# Designing a nanobody against a DUF3467 protein

The target is a bacterial protein containing a DUF3467 domain, and the sequence used may represent only one domain of it.

Target sequence: MPGVGDEVPDFYTDQFVMSLSPYGVTCIFYLTSPEPPPPGQPPARKELVRLRMSLEHAKVMAMLMRRQLKEYEHESGATIAIPFALYRDLDLSPDDW

The site combines a strand surface around Q15 to S19, a proline-rich loop leading to R45, and a partly helical, acidic stretch around D89 to D91. The binder is a 124-residue nanobody that approaches it through CDR2 and CDR3.

Starting design: QVQLVESGGGLVQAGGSLTLSCVASGRTANIQSIGWFRQAPGKEREFVAAIRWRTGVTNYADSVKGRFTISRDDAKNTVYLQMNSLKPEETAVYYCAATEFFPIYFYPEDFQYWGQGTQVTVSS

Structure prediction before any mutation:
């Protein structure tokens, strides 16, 4: 598209998967469909973007994201609530925070 | 670089039981989950059960909860699917699959490694 500056893609994402190896991290981001899935099937989803980064970059990003979210909770006096079902489904504990 | 070999399929009467096995070999250190999918003739591959590698946490499709049990033998790098109270509609090829991703849901496309499949036939 000549004459248009490079537009940075701008996504809302509500699902991701990630993998890690000694050579880096791959994150794949999706948007789930609002349409109800057939019984017994997961929601349909659309792949939005794949991000690949070094282990070092991923580590810094995770640390800064966690710090910023913790500061938000502290300053606002609110806890960012995670549904219990999501902790269970992702095999996470509140102690991982 | 990960190989998965299923065994244990066969013919069984409705209401019967069967145990499937999946032996994993190769570079398994990065595997996050191993599970079972099935594909009936003319249908899409569907999730049955999975076990998270590090914690042993299990997940089941709603259609099999209470009847199927997935388990793991760490020493043998083997995953088992115990199938009880089998129904004729559960006739399918059952595939063992493994993923290096941390999925929220168990989509077939998130699994990188697949076995050849083992036929399960449930007669009425």
């Amino acid at each position: 598209m000549p004459g248009v500056g490079d537009e940075v893609p701008d996504f809302y994402t509500d699902q991701f998967v990630m993998s890690l190896s000694p050579y880096g991290v791959t994150c794949i981001f999706y948007l789930t469909s609002p349409e109800p899935p057939p019984p017994g099937q997961p929601p349909a989803r659309k792949e939005l973007v794949r991000l690949r980064m070094s282990l070092e970059h991923a580590k810094v990003m995770a640390m800064l994201m966690r710090r910023q979210l913790k500061e938000y909770e502290h300053e606002s006096g609110a806890t960012i609530a995670i549904p219990f079902a999501l902790y269970r489904d992702l095999d996470l504990s509140p102690d991982d925070w | 670089q990960v190989q998965l070999v299923e065994s244990g399929g066969g013919l069984v009467q409705a209401g019967g039981s069967l145990t499937l096995s999946c032996v994993a070999s190769g570079r398994t250190a990065n595997i996050q989950s191993i599970g079972w999918f099935r594909q009936a003739p003319g249908k899409e591959r569907e999730f049955v059960a999975a076990i998270r590698w590090r914690t042993g946490v299990t997940n089941y499709a709603d259609s099999v909860k209470g009847r199927f049990t997935i388990s793991r033998d760490d020493a043998k790098n083997t995953v088992y699917l115990q199938m009880n109270s089998l129904k004729p509609e559960e006739t399918a090829v059952y595939y063992c699959a493994a993923t290096e991703f941390f999925p929220i849901y168990f989509y077939p496309e998130d699994f990188q490694y697949w076995g050849q499949g083992t036929q399960v036939t449930v007669s009425s």

Numbering runs sequentially along each chain, without an antibody scheme. All structures and outcomes here are computed predictions, untested by experiment. Each round makes substitutions in the binder and compares the result with the baseline, the best design so far.

## Round 1: F102P, Y107K and D110N

Provided F102P, Y107K and D110N are present, the binder's hold is predicted to loosen. The variant has no reliable placement on the target. In the baseline's CDR3, F102 makes a backbone hydrogen bond with target M18, Y107 lies against target P42, P43 and R45, and D110 forms a salt bridge with that arginine. Proline lacks a backbone NH, lysine a ring and asparagine a charge, so any could be responsible.

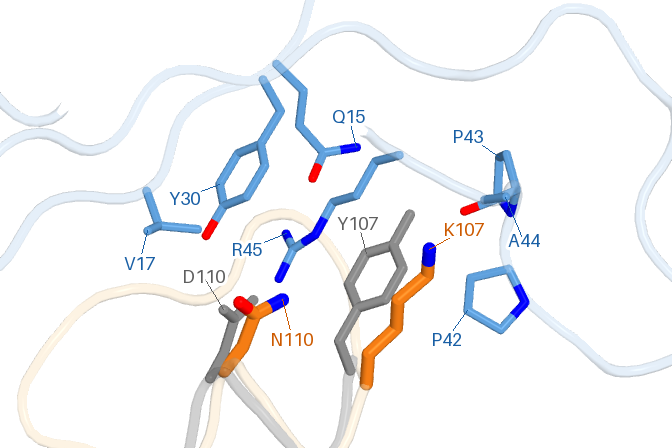
Y107K and D110N, overlaid on the earlier pose near target P42, P43 and R45, with old side chains gray, new ones orange and target residues blue. In every panel, a dashed line is a polar contact in that particular model; a bond that most other predictions lack is treated as absent in the text.

## Round 2: I104M

With I104M, the predicted hold is essentially unchanged. In CDR3, isoleucine touches target L90, while the longer, flexible methionine also reaches Q15 and F16. The wider contact brings no clear gain, and the starting design remains the baseline.

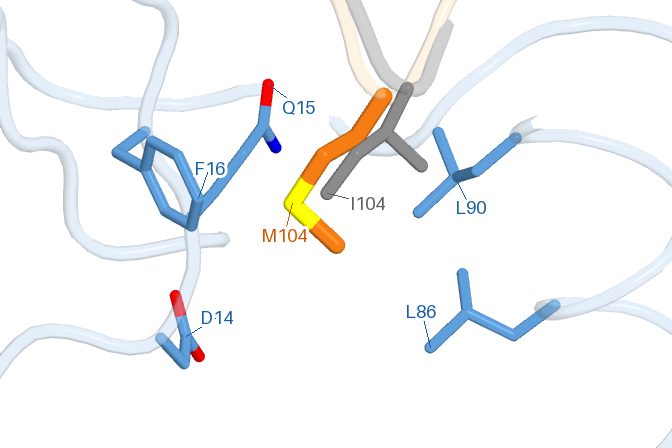
I104M beside target Q15, F16 and L90.

## Round 3: F101Y

Variant F101Y roughly matches the baseline in computed affinity. Both rings at this CDR3 position rest on target V17, M18, S19 and I28. The added hydroxyl finds no new partner, and the substitution is not kept.

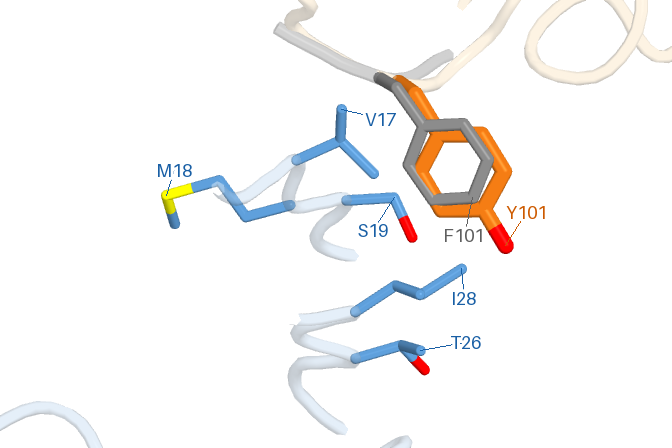
F101Y against target V17, M18, S19 and I28.

## Round 4: Y107W

Y107W seems to hurt predicted binding, and the variant cannot be placed with confidence. The original tyrosine fits against target P42, P43 and R45 and hydrogen-bonds to the P43 backbone. Tryptophan is bulkier and lacks the hydroxyl, so it may be unable to reproduce that fit.

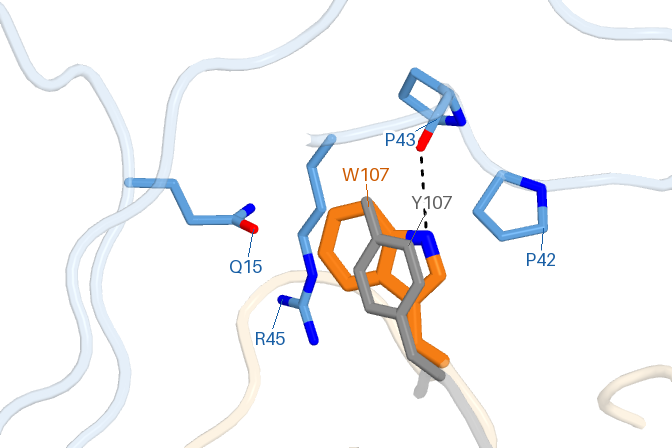
Y107W near target P42, P43 and R45.

## Round 5: F101H

Provided F101H is present, the modelled grip stays about level. Of phenylalanine's target partners, the smaller histidine keeps only V17, while binder I104 picks up target L86. Giving up so much ring contact at no clear cost suggests that it contributes little. The baseline stands.

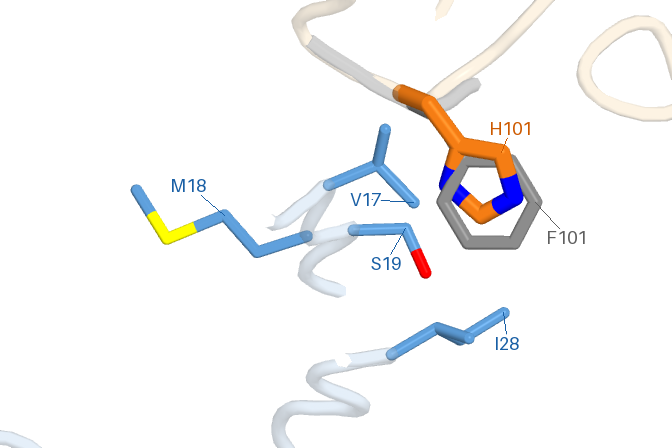
F101H beside target V17, M18, S19 and I28.

## Round 6: F101S, I104M and Y105V

With F101S, I104M and Y105V, the predicted hold tightens greatly, and all three enter the new baseline. S101 trades ring contacts for a hydrogen bond to target S19. M104 touches target Q15, F16 and L90 and adds a backbone hydrogen bond with F16. V105 keeps tyrosine's contacts with target Q15 and P42 but loses P43, and binder P103 now meets target V17.

Shedding two large rings may let CDR3 settle closer to the strand. I104M alone was neutral, but this round cannot divide the credit.

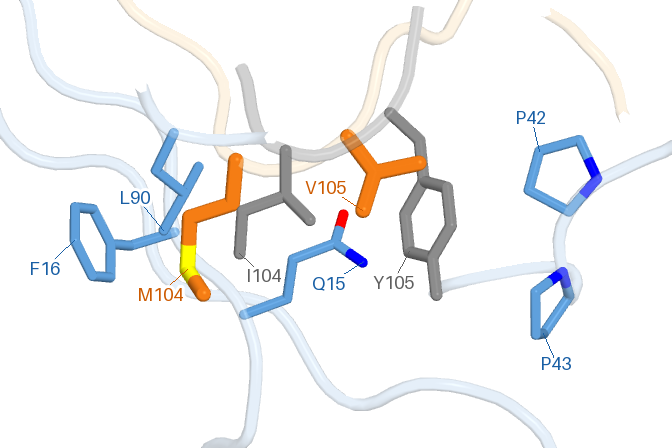
I104M and Y105V among target Q15, F16, P42, P43 and L90.

## Round 7: N59D, V105Q and Y107F

The variant carrying N59D, V105Q and Y107F falls far below the baseline in computed affinity. In CDR2, N59 grazed target D89, whereas aspartate, possibly repelled, makes no lasting contact. Q105 replaces valine's nonpolar contacts with a hydrogen bond to target Q15. F107 still meets target R45 but loses P42 and the hydrogen bond to P43. The missing hydroxyl is a plausible cause, though it is not tested alone.

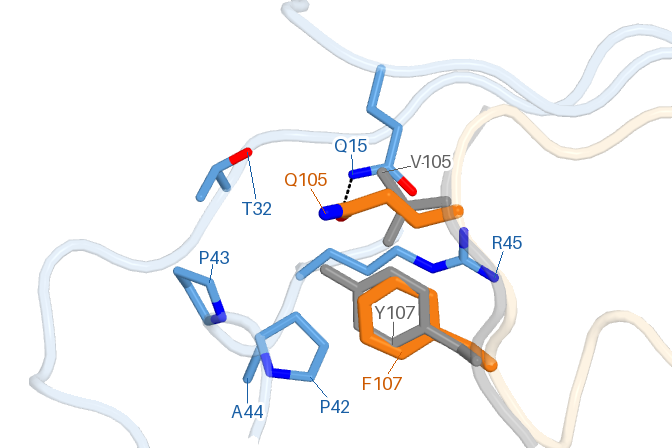
V105Q and Y107F near target Q15, P42, P43 and R45.

## Round 8: P103Y

P103Y appears to weaken modelled binding. Proline sat against target V17, whereas tyrosine only brushes L90. Binder R52 gains contact with target D91, but M104 loses its backbone bond with target F16, and V105 leaves target Q15. The large ring may be awkward to accommodate in this part of CDR3.

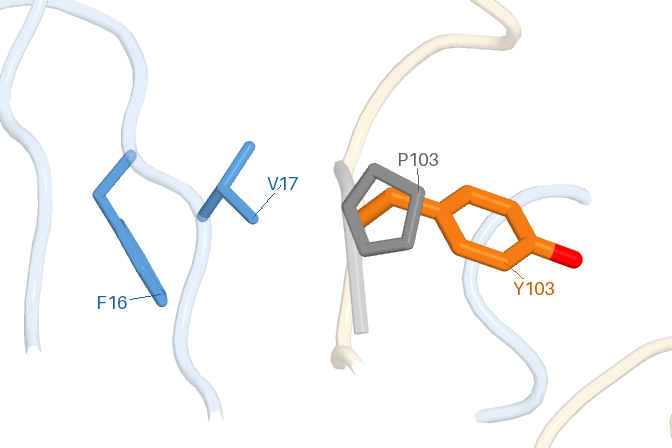
P103Y beside target F16 and V17.

## Round 9: M104L

Provided M104L is present, the hold is expected to loosen. Leucine still touches target Q15, F16 and L90, but the backbone bond with F16 disappears. So do binder S101's bond to target S19 and V105's contact with target Q15. In this version of the loop, unbranched methionine may let its neighbors seat more easily.

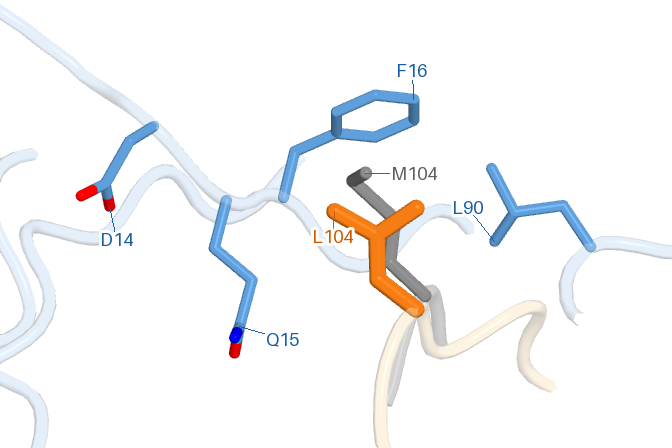
M104L against target Q15, F16 and L90.

## Round 10: P103M

With P103M, the predicted hold tightens, giving a new baseline. Methionine exchanges proline's contact with target V17 for glancing ones with F16, V17 and L90. Binder N59 gains a hydrogen bond to the target D89 backbone, and F102 reaches target F16.

Meanwhile, binder T55 and M104 lose their hydrogen bonds to target D91 and F16, and V105 leaves target Q15. These mixed changes do not clearly explain the gain. P103Y also lost the F16 bond, so that bond alone cannot decide the outcome.

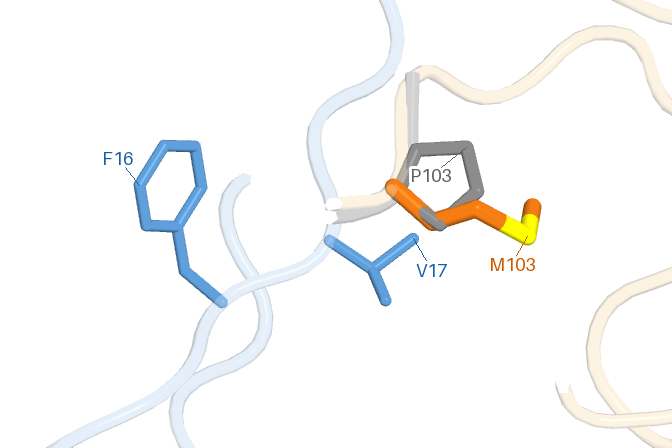
P103M next to target F16 and V17.

## Round 11: M103V

Variant M103V exceeds the baseline in computed affinity and replaces it. Valine makes firm contact with target V17, where methionine only skimmed the surface. CDR2 also engages more fully: R52 meets target L90, R54 forms a salt bridge with target D91, and T55 regains its bond to D91. Binder K65 is no longer close to the like-charged target R88. Compact and suited to extended backbones, valine may fit the strand better than proline, tyrosine or methionine.

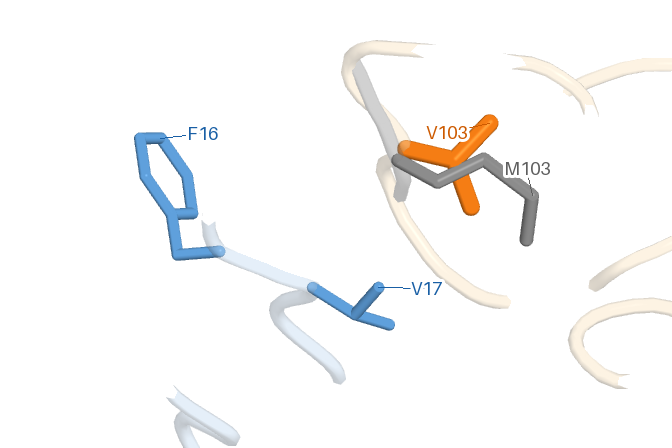
M103V next to target F16 and V17.

## Round 12: S101F

S101F seems to hurt predicted binding. The restored ring again covers target V17, M18, S19 and I28, at the cost of serine's hydrogen bond to S19. Binder R54 loses its salt bridge with target D91, and F102 loses target F16. This reversal isolates position 101: in the present loop, serine is favored despite touching less of the target.

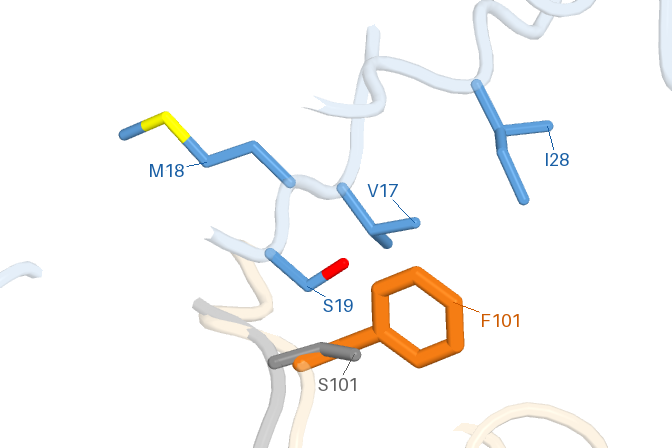
S101F against target V17, M18, S19 and I28.

## Round 13: Y107E

Provided Y107E is present, the modelled grip loosens sharply. Glutamate touches target R45 but gives up P42 and the hydrogen bond to P43, while binder F102 loses side-chain contact with target M18. An acid beside an arginine looks attractive, yet no salt bridge forms between them, and charge apparently cannot replace tyrosine's fit.

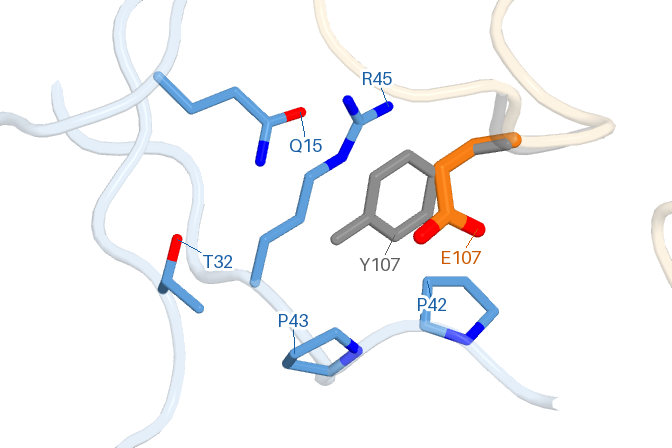
Y107E near target P42, P43 and R45.

## Round 14: R52Y, N59F and S101L

With R52Y, N59F and S101L, the predicted hold becomes far weaker. Binder R52 and N59 both hydrogen-bonded to the target D89 backbone. Now Y52 has no stable partner, F59 only grazes D89, and T55 loses its bond to target D91. L101 skims target V17 to S19 without serine's hydrogen bond. Stripping polar contacts from both CDRs probably explains the drop, although individual shares are unknown.

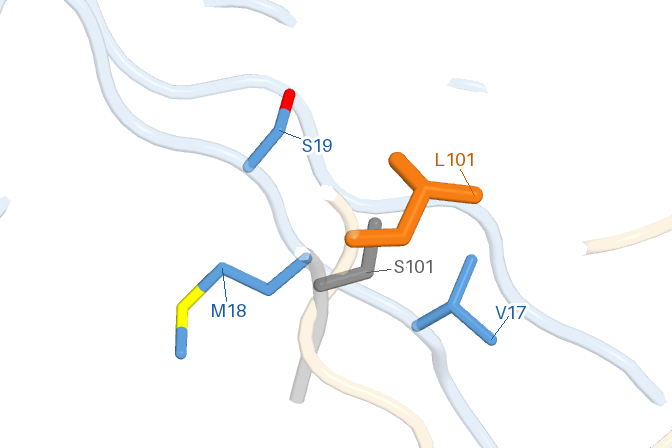
S101L beside target V17, M18 and S19.

## Round 15: R54W

Variant R54W has lower computed affinity than the baseline. Arginine formed a salt bridge with target D91, whereas tryptophan finds no consistent contact, and binder R52 slips from target L90. This acidic patch seems better served by a positive charge than by a large ring.

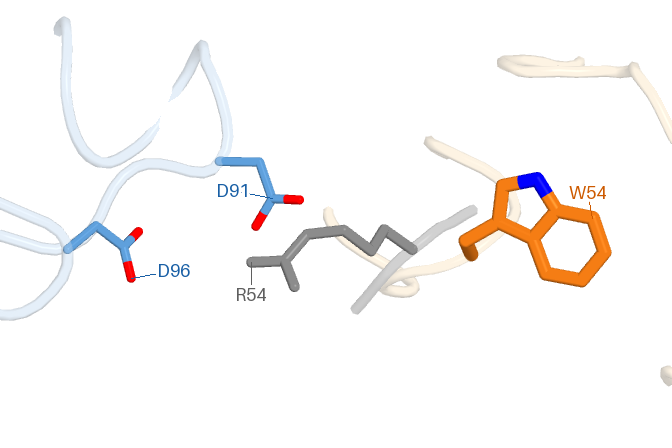
R54W near target D91 and D96.

## Round 16: Y107R

Y107R appears to damage modelled binding severely. Arginine preserves tyrosine's contacts with target P42, P43 and R45 and adds a hydrogen bond to Q15, while binder V105 gains target P42. However, it puts a positive charge beside target R45. Binder E109 loses its salt bridge to that residue, and F102 loses side-chain contact with target M18. Repulsion plausibly outweighs the added contacts.

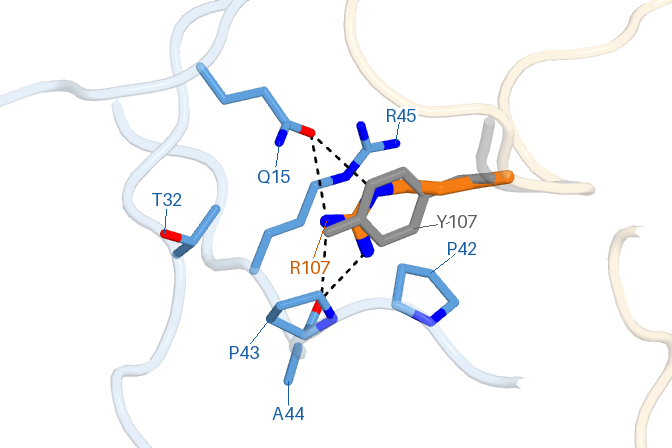
Y107R among target Q15, P42, P43 and R45.

## Round 17: N59G

Provided N59G is present, the hold is predicted to loosen. Glycine has no side chain to maintain the hydrogen bond to the target D89 backbone. Binder R52 also loses target L90, and F102 loses side-chain contact with target M18 and L90, suggesting that N59 helps steady both CDRs.

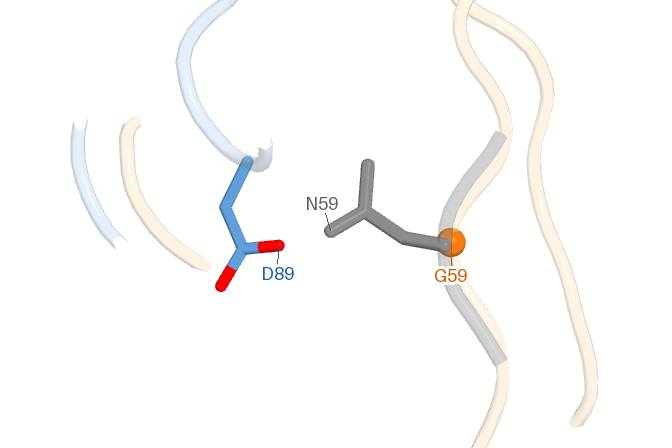
N59G near target D89.

## What the predictions favor

The best design comes from round 11 and carries F101S, P103V, I104M and Y105V. It is predicted to bind far better than the start, with a confidently modelled interface.

Final design: QVQLVESGGGLVQAGGSLTLSCVASGRTANIQSIGWFRQAPGKEREFVAAIRWRTGVTNYADSVKGRFTISRDDAKNTVYLQMNSLKPEETAVYYCAATESFVMVFYPEDFQYWGQGTQVTVSS

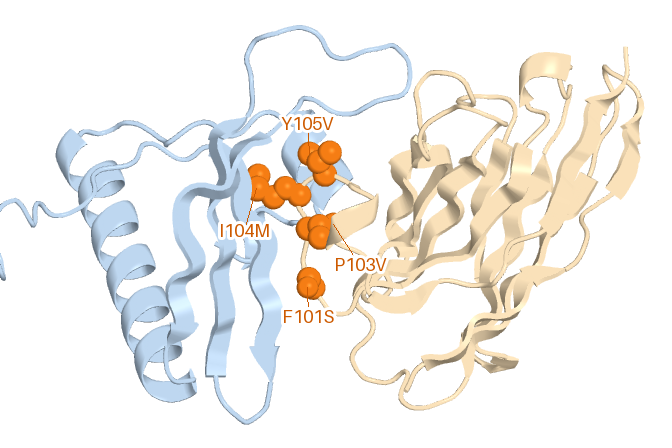
The final complex, with the target pale blue, the binder pale orange and side chains that differ from the start as orange spheres.

Along the target strand, the predictions favor serine at binder position 101 to bond with target S19, valine at 103 against target V17, and methionine over leucine at 104. Binder F102 pairs its backbone with target M18 and contacts F16, M18 and L90. V105 meets target Q15, although neither it nor F102 was tested alone.

At the target's proline-rich loop, they favor tyrosine at binder position 107, offering an uncharged ring and a hydrogen bond to P43. Every variant replacing it fared worse. Beside it, binder E109 and D110 form salt bridges with target R45.

At the acidic stretch, they favor polar and positive CDR2 side chains: R52 and N59 for the target D89 backbone, and R54 and T55 for target D91.

The changes to avoid are large rings at binder positions 101 and 103 in the final loop, either charge or extra bulk at 107, and loss of CDR2's polar partners.